The target is a SiaC family regulatory phosphoprotein domain-containing protein from Cytophagales.

Target sequence: MMEELFVEETDTTPQVHFNPEEGSIEIKGISIPEDAEAFYNPILADLQAYIEDEPKAQTNVLFKLVYINTGTSAMVAKLIKIVEALEEKENCEINITWYYEEEDEDMKDLGDYFSSFTELVFDFIPMEEIE

Starting binder, an 81-residue minibinder: SRSEEGRLFAALLERFGEADAFAVMFLAFLFAQRVARSSDGGRREEASREFDRLIDEYARADDPAERERILRQMEAVIARL

Co-folded model of the target and the binder:
């Protein structure tokens, strides 16, 4: 057993909820940390351990980002590369969902940008508001 | 183009690693977004020349601190456009 990880949002970092029993990770809000590696590396390490142990039949990655900085972009790309490993596992399915506010074309385009670095298929879901 | 972007990504990845490669590619993506929305052709051309120069400087910078400064200059080019 892996433990559930809940990181509260701040003015500069998102809320992160990693629930290994549900096979889900949600990243929500504004992500502009000065040191993106310091913020994300512990989360990525937990995700890596989940994948290397007994991952669930379905793993869901939910991106509900409002704005990101350059450092965050590298961490998001790295997270996506880490979860690509689930495609190699028997009976494991990975779903990546990119949420964006309906009139935020820039955030929608950002999702398309990240999807271009992987063969994983993103689901794009418009929302009225990301809280 | 996509082939030029792919060659840039691969070159940065091989020489500096993933963090550098994705940082530059992200700023290139943001720059392309701003260019597509800019209505001032002269500013677009000047910004494009400066951005390309900064990419070239980044690719040749052996010092990580210098690469960080160049990233901030790329951000400034984007902000001004």
């Amino acid at each position: 057993m892996m433990e559930e990880l809940f990181v509260e949002e701040t003015d500069t970092t998102p809320q992160v909820h990693f629930n290994p029993e549900e096979g889900s990770i949600e990243i929500k809000g504004i992500s502009i940390p000065e040191d993106a590696e310091a913020f994300y590396n512990p989360i990525l390490a937990d995700l890596q351990a989940y994948i290397e142990d007994e991952p669930k039949a379905q793993t869901n990655v939910l991106f509900k980002l409002v704005y990101i900085n350059t450092g965050t972009s590298a961490m998001v790309a790295k997270l996506i590369k880490i979860v690509e490993a689930l495609e190699e596992k028997e009976n494991c399915e990975i779903n990546i969902t990119w949420y964006y506010e309906e009139e935020d074309e820039d955030m929608k385009d950002l999702g398309d940008y990240f999807s271009s670095f992987t063969e994983l298929v993103f689901d794009f879901i418009p929302m009225e508001e990301i809280e | 183009s996509r082939s030029e972007e792919g060659r840039l990504f691969a070159a940065l990845l091989e020489r500096f690693g993933e963090a550098d490669a994705f940082a530059v590619m992200f700023l290139a993506f943001l720059f392309a977004q701003r260019v597509a929305r800019s209505s001032d052709g002269g500013r677009r051309e000047e910004a494009s020349r400066e951005f390309d120069r900064l990419i070239d400087e980044y690719a040749r910078a052996d010092d990580p601190a210098e690469r960080e400064r160049i990233l901030r200059q790329m951000e400034a080019v984007i902000a001004r456009l």

The site is mostly helical. It takes in the target's Glu37, a stretch from the loop residue Ile68 to Lys81, and another from Asp106 to Phe117. The binder faces it mainly with its second helix. All structures and effects on binding here are computed predictions, not measurements.

Each step makes one or two replacements in the reference, the best design so far, which is initially the starting binder.

## Step 1: A23V and R37E

A colleague expects A23V with R37E to weaken binding. Does the prediction agree? Yes, binding is predicted to be far weaker, and no reliable complex emerges.

In the reference, the binder's Ala23 grazes the target's Thr70, and its Arg37 forms a salt bridge with the target's Asp106. Glutamate would bring a negative charge to an acidic patch, a plausible cost, though the valine may also contribute.

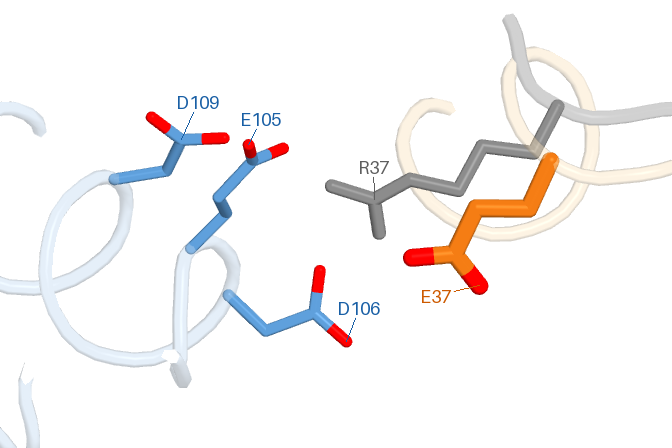
R37E beside the target's Glu105, Asp106 and Asp109, with the old side chain gray, the new one orange and target residues blue. The close-ups each come from a single predicted structure, whose polar contacts are dashed; a bond that most other predictions lack is treated as absent in the text.

## Step 2: F22Y and M25F

True or false: F22Y with M25F changes predicted binding very little. False; it deteriorates sharply.

The binder's Phe22 rests on the target's Ala74, Ala77 and Phe117, while Met25 only brushes the target's Tyr113 and Phe117. A ring at position 25 might crowd these aromatic residues, but the variant has no dependable modelled placement, and the two effects cannot be separated.

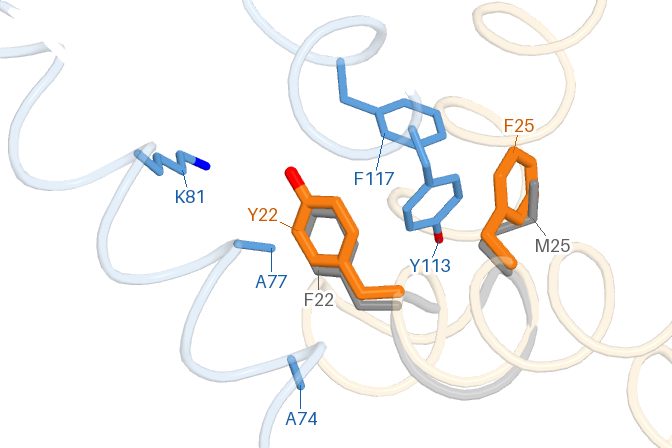
F22Y and M25F near the target's Ala74, Ala77, Tyr113 and Phe117.

## Step 3: F26V

Would F26V help or hurt the modelled interaction? It hurts.

The binder's Phe26 spans the target's Ile68, Thr70, Ser73 and Leu110, and has a backbone hydrogen bond with Tyr113. Valine touches only Leu110 and Tyr113, and is probably too short to bridge the site. Elsewhere, the binder's Arg34 takes over the Asp106 salt bridge from Arg37, and its Glu18 loses one with the target's Lys81.

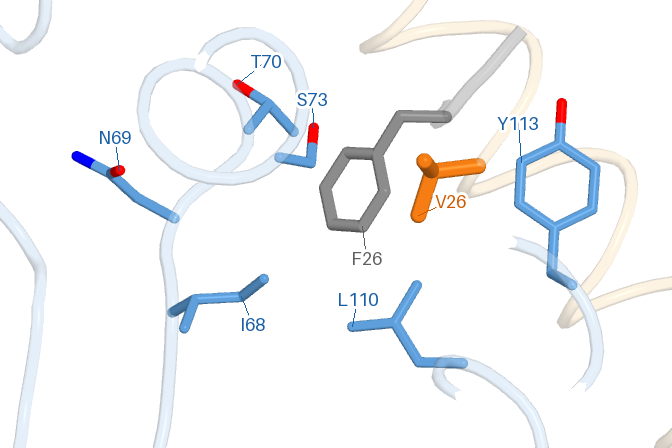
F26V among the target's Ile68, Thr70, Ser73, Leu110 and Tyr113.

## Step 4: A23E

In your view, does A23E make the binder stick better in the model? Yes, predicted binding improves greatly.

Where alanine hardly reaches the target's Thr70, glutamate lies against it, and the binder's Leu27, a helical turn away, now does too. The longer side chain may help seat the helix while leaving its charge exposed to water. No salt bridge is involved. The A23E design becomes the reference.

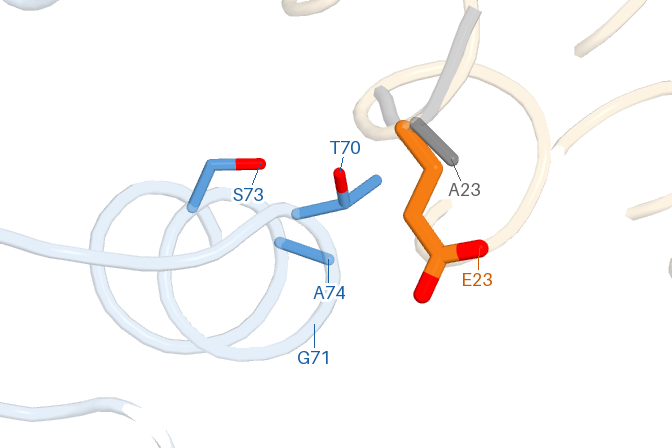
A23E near the target's Thr70, Gly71, Ser73 and Ala74.

## Step 5: M25Q and Q33R

Could M25Q with Q33R give a tighter predicted hold? No, a much looser one, with no trustworthy model of the complex.

In the reference, the binder's Gln33 hydrogen-bonds to the target's Asp106, so arginine looks chemically reasonable there. Glutamine at binder position 25, however, puts a polar amide near the target's Tyr113 and Phe117. Either replacement could be responsible.

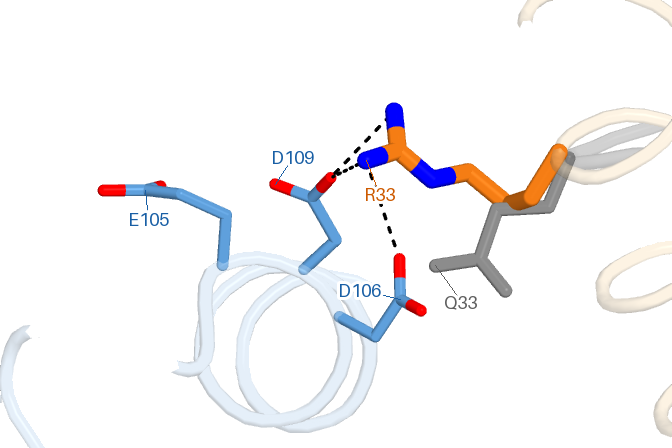
Q33R beside the target's Glu105, Asp106 and Asp109.

## Step 6: A19M and F29Q

Is predicted binding worse or better with A19M and F29Q? Much worse.

The binder's Ala19 makes only glancing contact with the target's Glu37 and Ala74, whereas methionine settles onto Ala74 and Met75. The binder's Phe29 covers the target's Asp109, Leu110 and Tyr113, and glutamine retains only Tyr113. Losing the ring's broad nonpolar face may outweigh any gain at position 19, though neither replacement is tested alone.

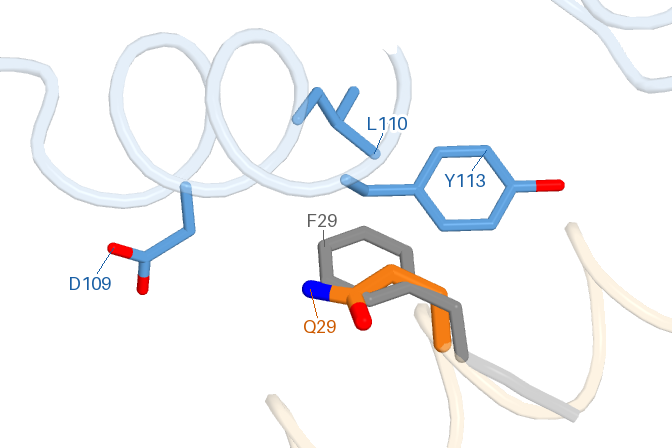
F29Q facing the target's Asp109, Leu110 and Tyr113.

## Step 7: F26V with Glu23 present

Is my colleague right to expect F26V to bind more poorly than the current reference? Yes, far more poorly in the prediction.

Valine keeps contact with the target's Ser73 and Tyr113 but gives up Ile68, Thr70 and Leu110. The Asp106 salt bridge again passes from the binder's Arg37 to Arg34, and Glu75, on the binder's fourth helix, loses its hydrogen bond to Thr70. The large ring seems to position its neighbours as well as fill space.

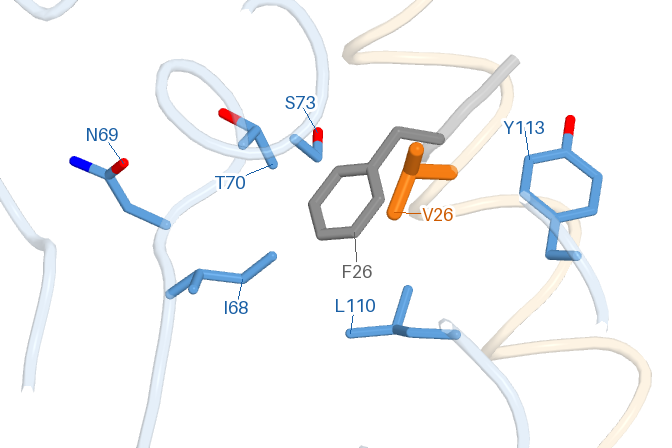
F26V with the target's Ile68, Thr70, Ser73, Leu110 and Tyr113.

## Step 8: Q33Y and E75N

True or false: Q33Y with E75N leaves predicted binding much as it is. False; it falls steeply, and the binder's position becomes uncertain.

Both replacements alter hydrogen-bonding residues of the binder: Gln33 pairs with the target's Asp106, and Glu75 with Thr70. Tyrosine may be too bulky for the first role and asparagine too short for the second, but their shares of the loss are unknown.

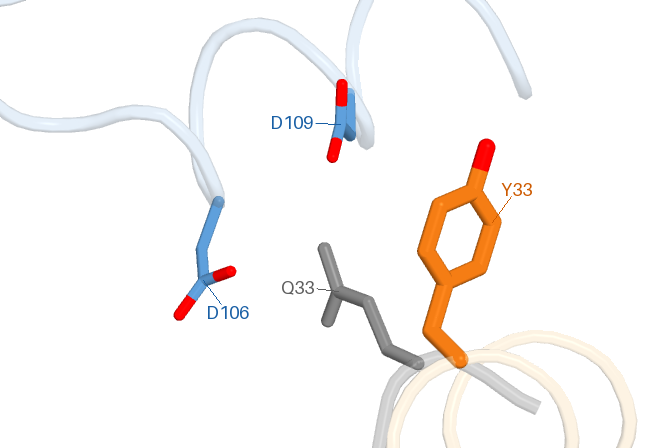
Q33Y near the target's Asp106 and Asp109.

## Step 9: M25N and Q33R

Would M25N with Q33R help or hurt predicted binding? They hurt considerably.

The contacts do not explain this. The binder's new Asn25 hydrogen-bonds to the target's Tyr113, which methionine merely skims, and Arg33 trades glutamine's hydrogen bond for salt bridges with the target's Asp106 and Asp109. Exposed polar pairs compete with water and may add little, while losing Met25 could disturb the binder's own packing.

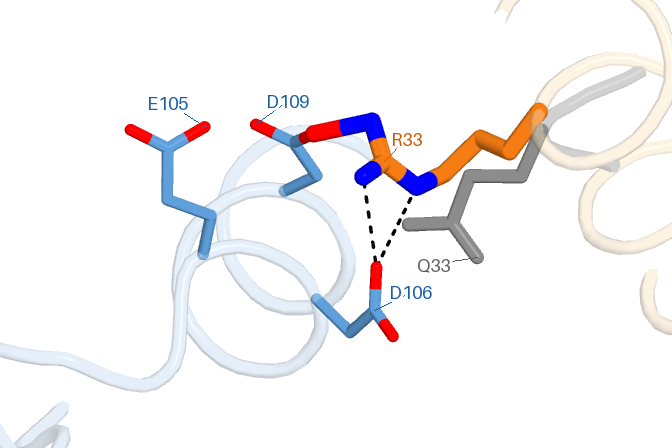
Q33R with the target's Glu105, Asp106 and Asp109.

## Step 10: F22V and E23A

Would you expect F22V with E23A to make the binder stick better? No, predicted binding is far worse.

Valine at binder position 22 still meets the target's Ala74 and Ala77 but not Phe117. Alanine at 23 reverses step 4, leaving only faint contact with the target's Thr70 and Ser73. That earlier result makes the loss of glutamate a likely contributor.

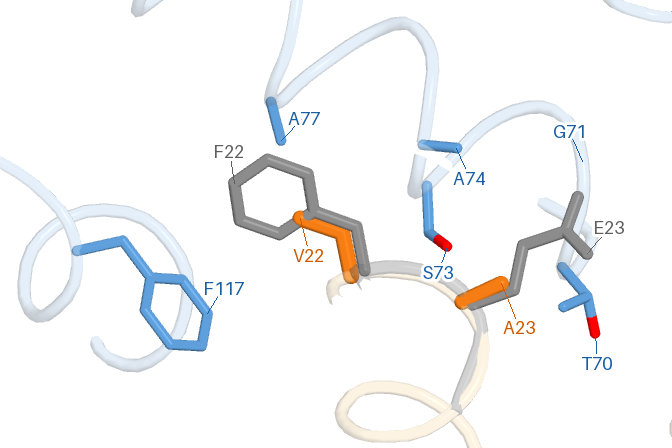
F22V and E23A near the target's Thr70, Ser73, Ala74, Ala77 and Phe117.

## Step 11: M25I

Could M25I tighten the modelled hold on the target? No, it loosens it greatly.

Isoleucine presses on the target's Tyr113 and Phe117 more than methionine does, and makes a backbone hydrogen bond with Tyr113. Yet the binder's Phe26 loses both its packing and its hydrogen bond with Tyr113, and its Phe22 shifts from the target's Ala74 toward Ser73, Tyr113 and Phe114. The stiffer, branched side chain appears to gain contact at its neighbours' expense.

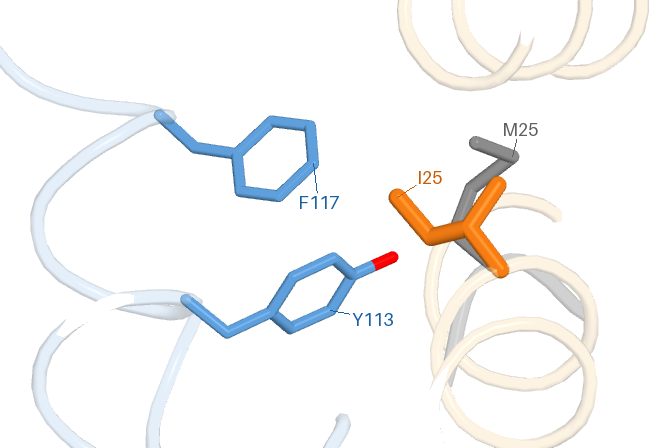
M25I against the target's Tyr113 and Phe117.

## Step 12: F22M and E23D

Do F22M and E23D make predicted binding worse or better? Worse, by a wide margin.

The binder's Met22 keeps the target's Ala77 and Phe117 but loses Ala74. Asp23 still touches the target's Thr70, but the binder's Leu27 and Glu75 both let go of it. Aspartate is shorter than glutamate and less suited to a helix, so the same charge may not suffice, though methionine could share the blame.

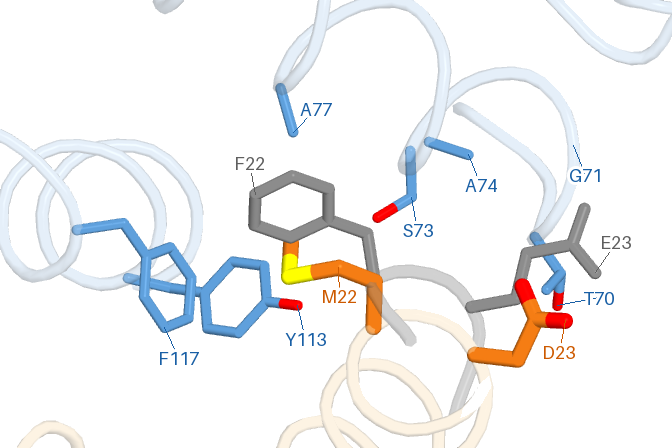
F22M and E23D near the target's Thr70, Ala74, Ala77 and Phe117.

## Step 13: F22Y and E23A

My colleague thinks F22Y with E23A will bind less well in the model. Is that so? Yes, predicted binding is weaker.

Tyrosine at binder position 22 preserves phenylalanine's contacts with the target's Ala74, Ala77 and Phe117. Alanine at 23 scarcely reaches the target's Thr70, and the binder's Leu27 loses its contact there too. This mirrors step 4 and suggests that removing Glu23 is the main cost.

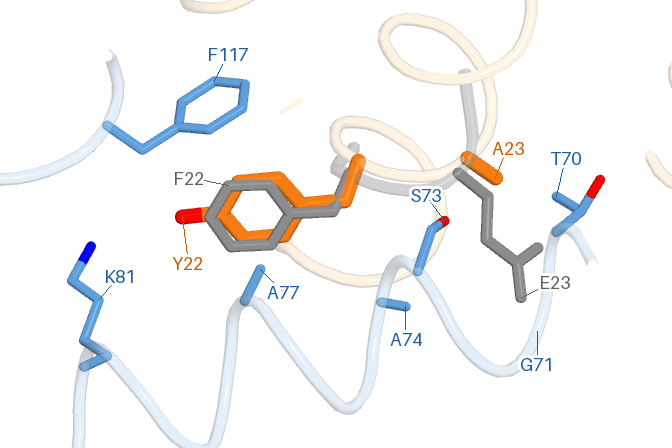
F22Y and E23A beside the target's Thr70, Ala74, Ala77 and Phe117.

## Step 14: F29M

True or false: F29M has little effect on predicted binding. False; binding drops substantially in the model.

Methionine at binder position 29 stays on the target's Leu110 and Tyr113 but loses Asp109, and small gains by neighbouring binder residues do not compensate. Since both side chains are hydrophobic, phenylalanine's flat, rigid shape probably matters.

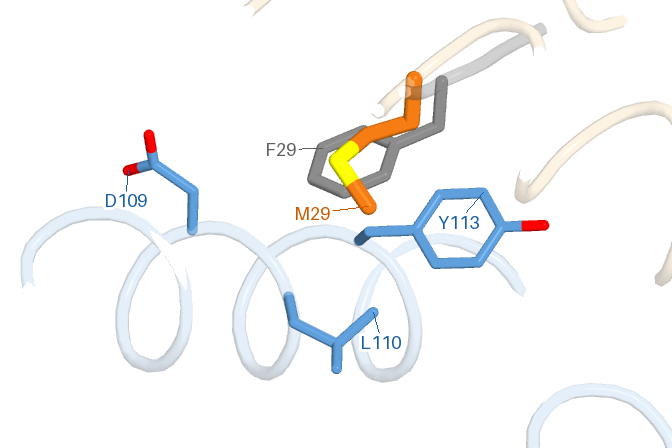
F29M facing the target's Asp109, Leu110 and Tyr113.

## Step 15: F26W

Does F26W help or hurt the computed interaction? It hurts a great deal, leaving no credible bound arrangement.

The binder's Phe26 is already surrounded by the target's Ile68, Thr70, Ser73, Leu110 and Tyr113. Tryptophan's double ring may simply not fit. Together with the valine results, this suggests a space closely matched to phenylalanine.

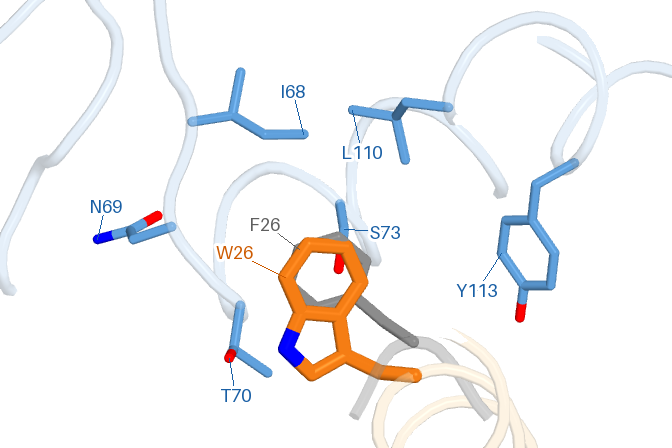
F26W among the target's Ile68, Thr70, Ser73, Leu110 and Tyr113.

## Step 16: F22V

What is your view of F22V alone: does the modelled binder stick better? No, predicted binding stays roughly where it is, and the reference is unchanged.

Valine holds the target's Ala74 and Ala77 and gives up Phe117, while the binder's Glu23 adds contact with Ala74 and its Phe26 with Asn69. A ring at position 22 thus seems dispensable, which points to E23A as the main cause of the loss in step 10.

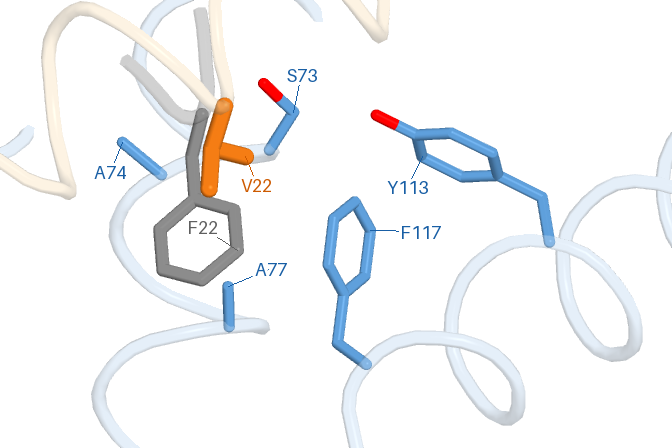
F22V near the target's Ala74, Ala77 and Phe117.

## Step 17: A19T and F26S

Could A19T with F26S give a firmer predicted hold? No, a far looser one, with no convincing placement on the target.

Threonine adds a hydroxyl at binder position 19, near the target's Glu37. Serine at 26 removes the ring that reaches from the target's Ile68 to Tyr113. Given the other results at 26, serine is the likelier cause, although it is not tested alone.

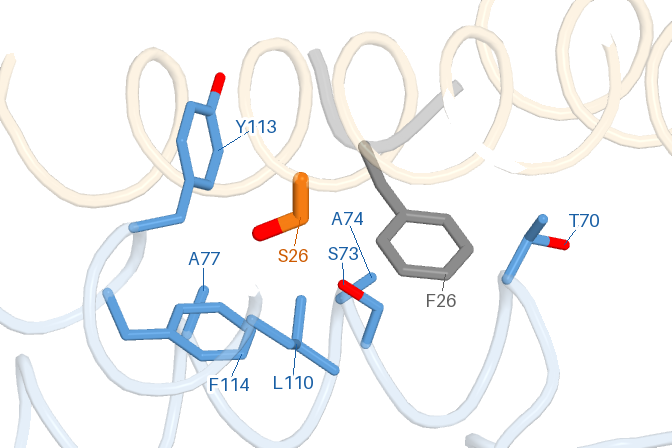
F26S near the target's Thr70, Ser73, Leu110 and Tyr113.

## Step 18: L27I and F29Y

Is modelled binding worse or better with L27I and F29Y? Far worse.

The binder's Ile27 touches the target's Thr70 as leucine does, but the binder's Glu75 loses its hydrogen bond there. Tyr29 keeps the target's Leu110 and Tyr113 and hydrogen-bonds to the backbone of Asp109 and Leu110, but no longer lies against Asp109. Either the added hydroxyl or isoleucine's different branching may disturb the fit.

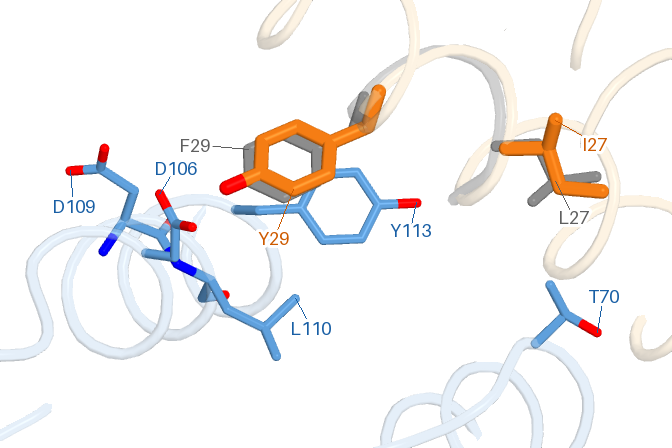
L27I and F29Y with the target's Thr70, Asp109, Leu110 and Tyr113.

## Step 19: A19T and F22Y

Is my colleague correct in expecting A19T with F22Y to weaken binding? No, it is predicted to be stronger.

Where alanine offers only slight contact, the binder's Thr19 hydrogen-bonds to the target's Glu37 and Lys78. Its hydroxyl suits this pair because it can both donate and accept. The binder's Tyr22 retains the target's Ala74, Ala77 and Phe117 and extends onto Lys78. Neither replacement is tested alone, so they share the credit, and both pass into the new reference.

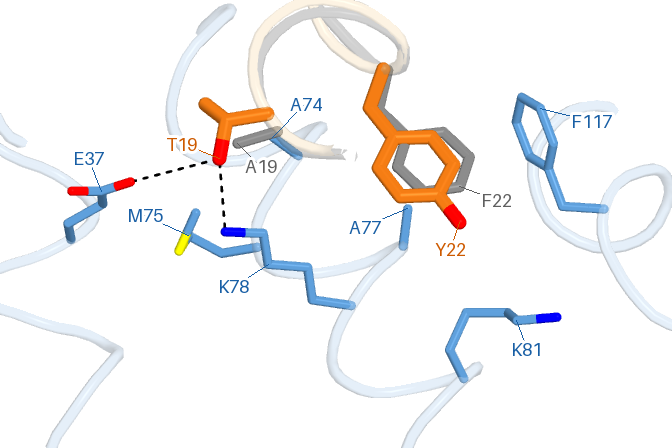
A19T and F22Y beside the target's Glu37, Ala74, Ala77, Lys78 and Phe117.

## The resulting design

The best design overall carries A19T, F22Y and A23E. It is predicted to bind far better than the starting binder, and its interface is modelled with confidence.

Final sequence: SRSEEGRLFAALLERFGETDAYEVMFLAFLFAQRVARSSDGGRREEASREFDRLIDEYARADDPAERERILRQMEAVIARL

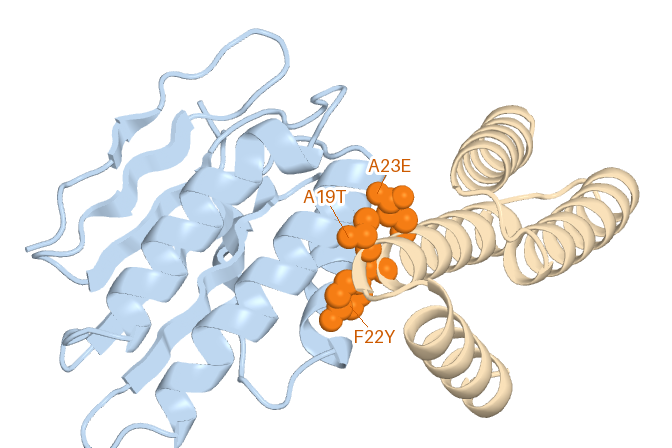
The final complex, with the target pale blue, the binder pale orange and the side chains that differ from the start as orange spheres.

## What this target wants

The predictions favor a helix anchored by phenylalanines at binder positions 26 and 29. Phe26 spans the site from the target's Ile68 to Tyr113, and Phe29 covers Asp109, Leu110 and Tyr113. Every variant that alters either ring fares worse.

At the target's Thr70, they favor glutamate at binder position 23, supported by Leu27, Leu71 and Glu75. Toward the target's Glu37 and Lys78, they favor a small hydrogen-bonding threonine at 19 together with tyrosine at 22, although 22 also tolerates valine. At the edges, the binder keeps Phe9 against the target's Phe117 and a positive Arg37 opposite Asp106.

The predictions argue against shortening Glu23, resizing Phe26 or replacing Met25, despite its light contact with the target. Variants that change Gln33, Arg37 or Glu75 also fare poorly, though always alongside another replacement. Above all, they discourage adding a contact at the cost of displacing the side chains that already carry the interface.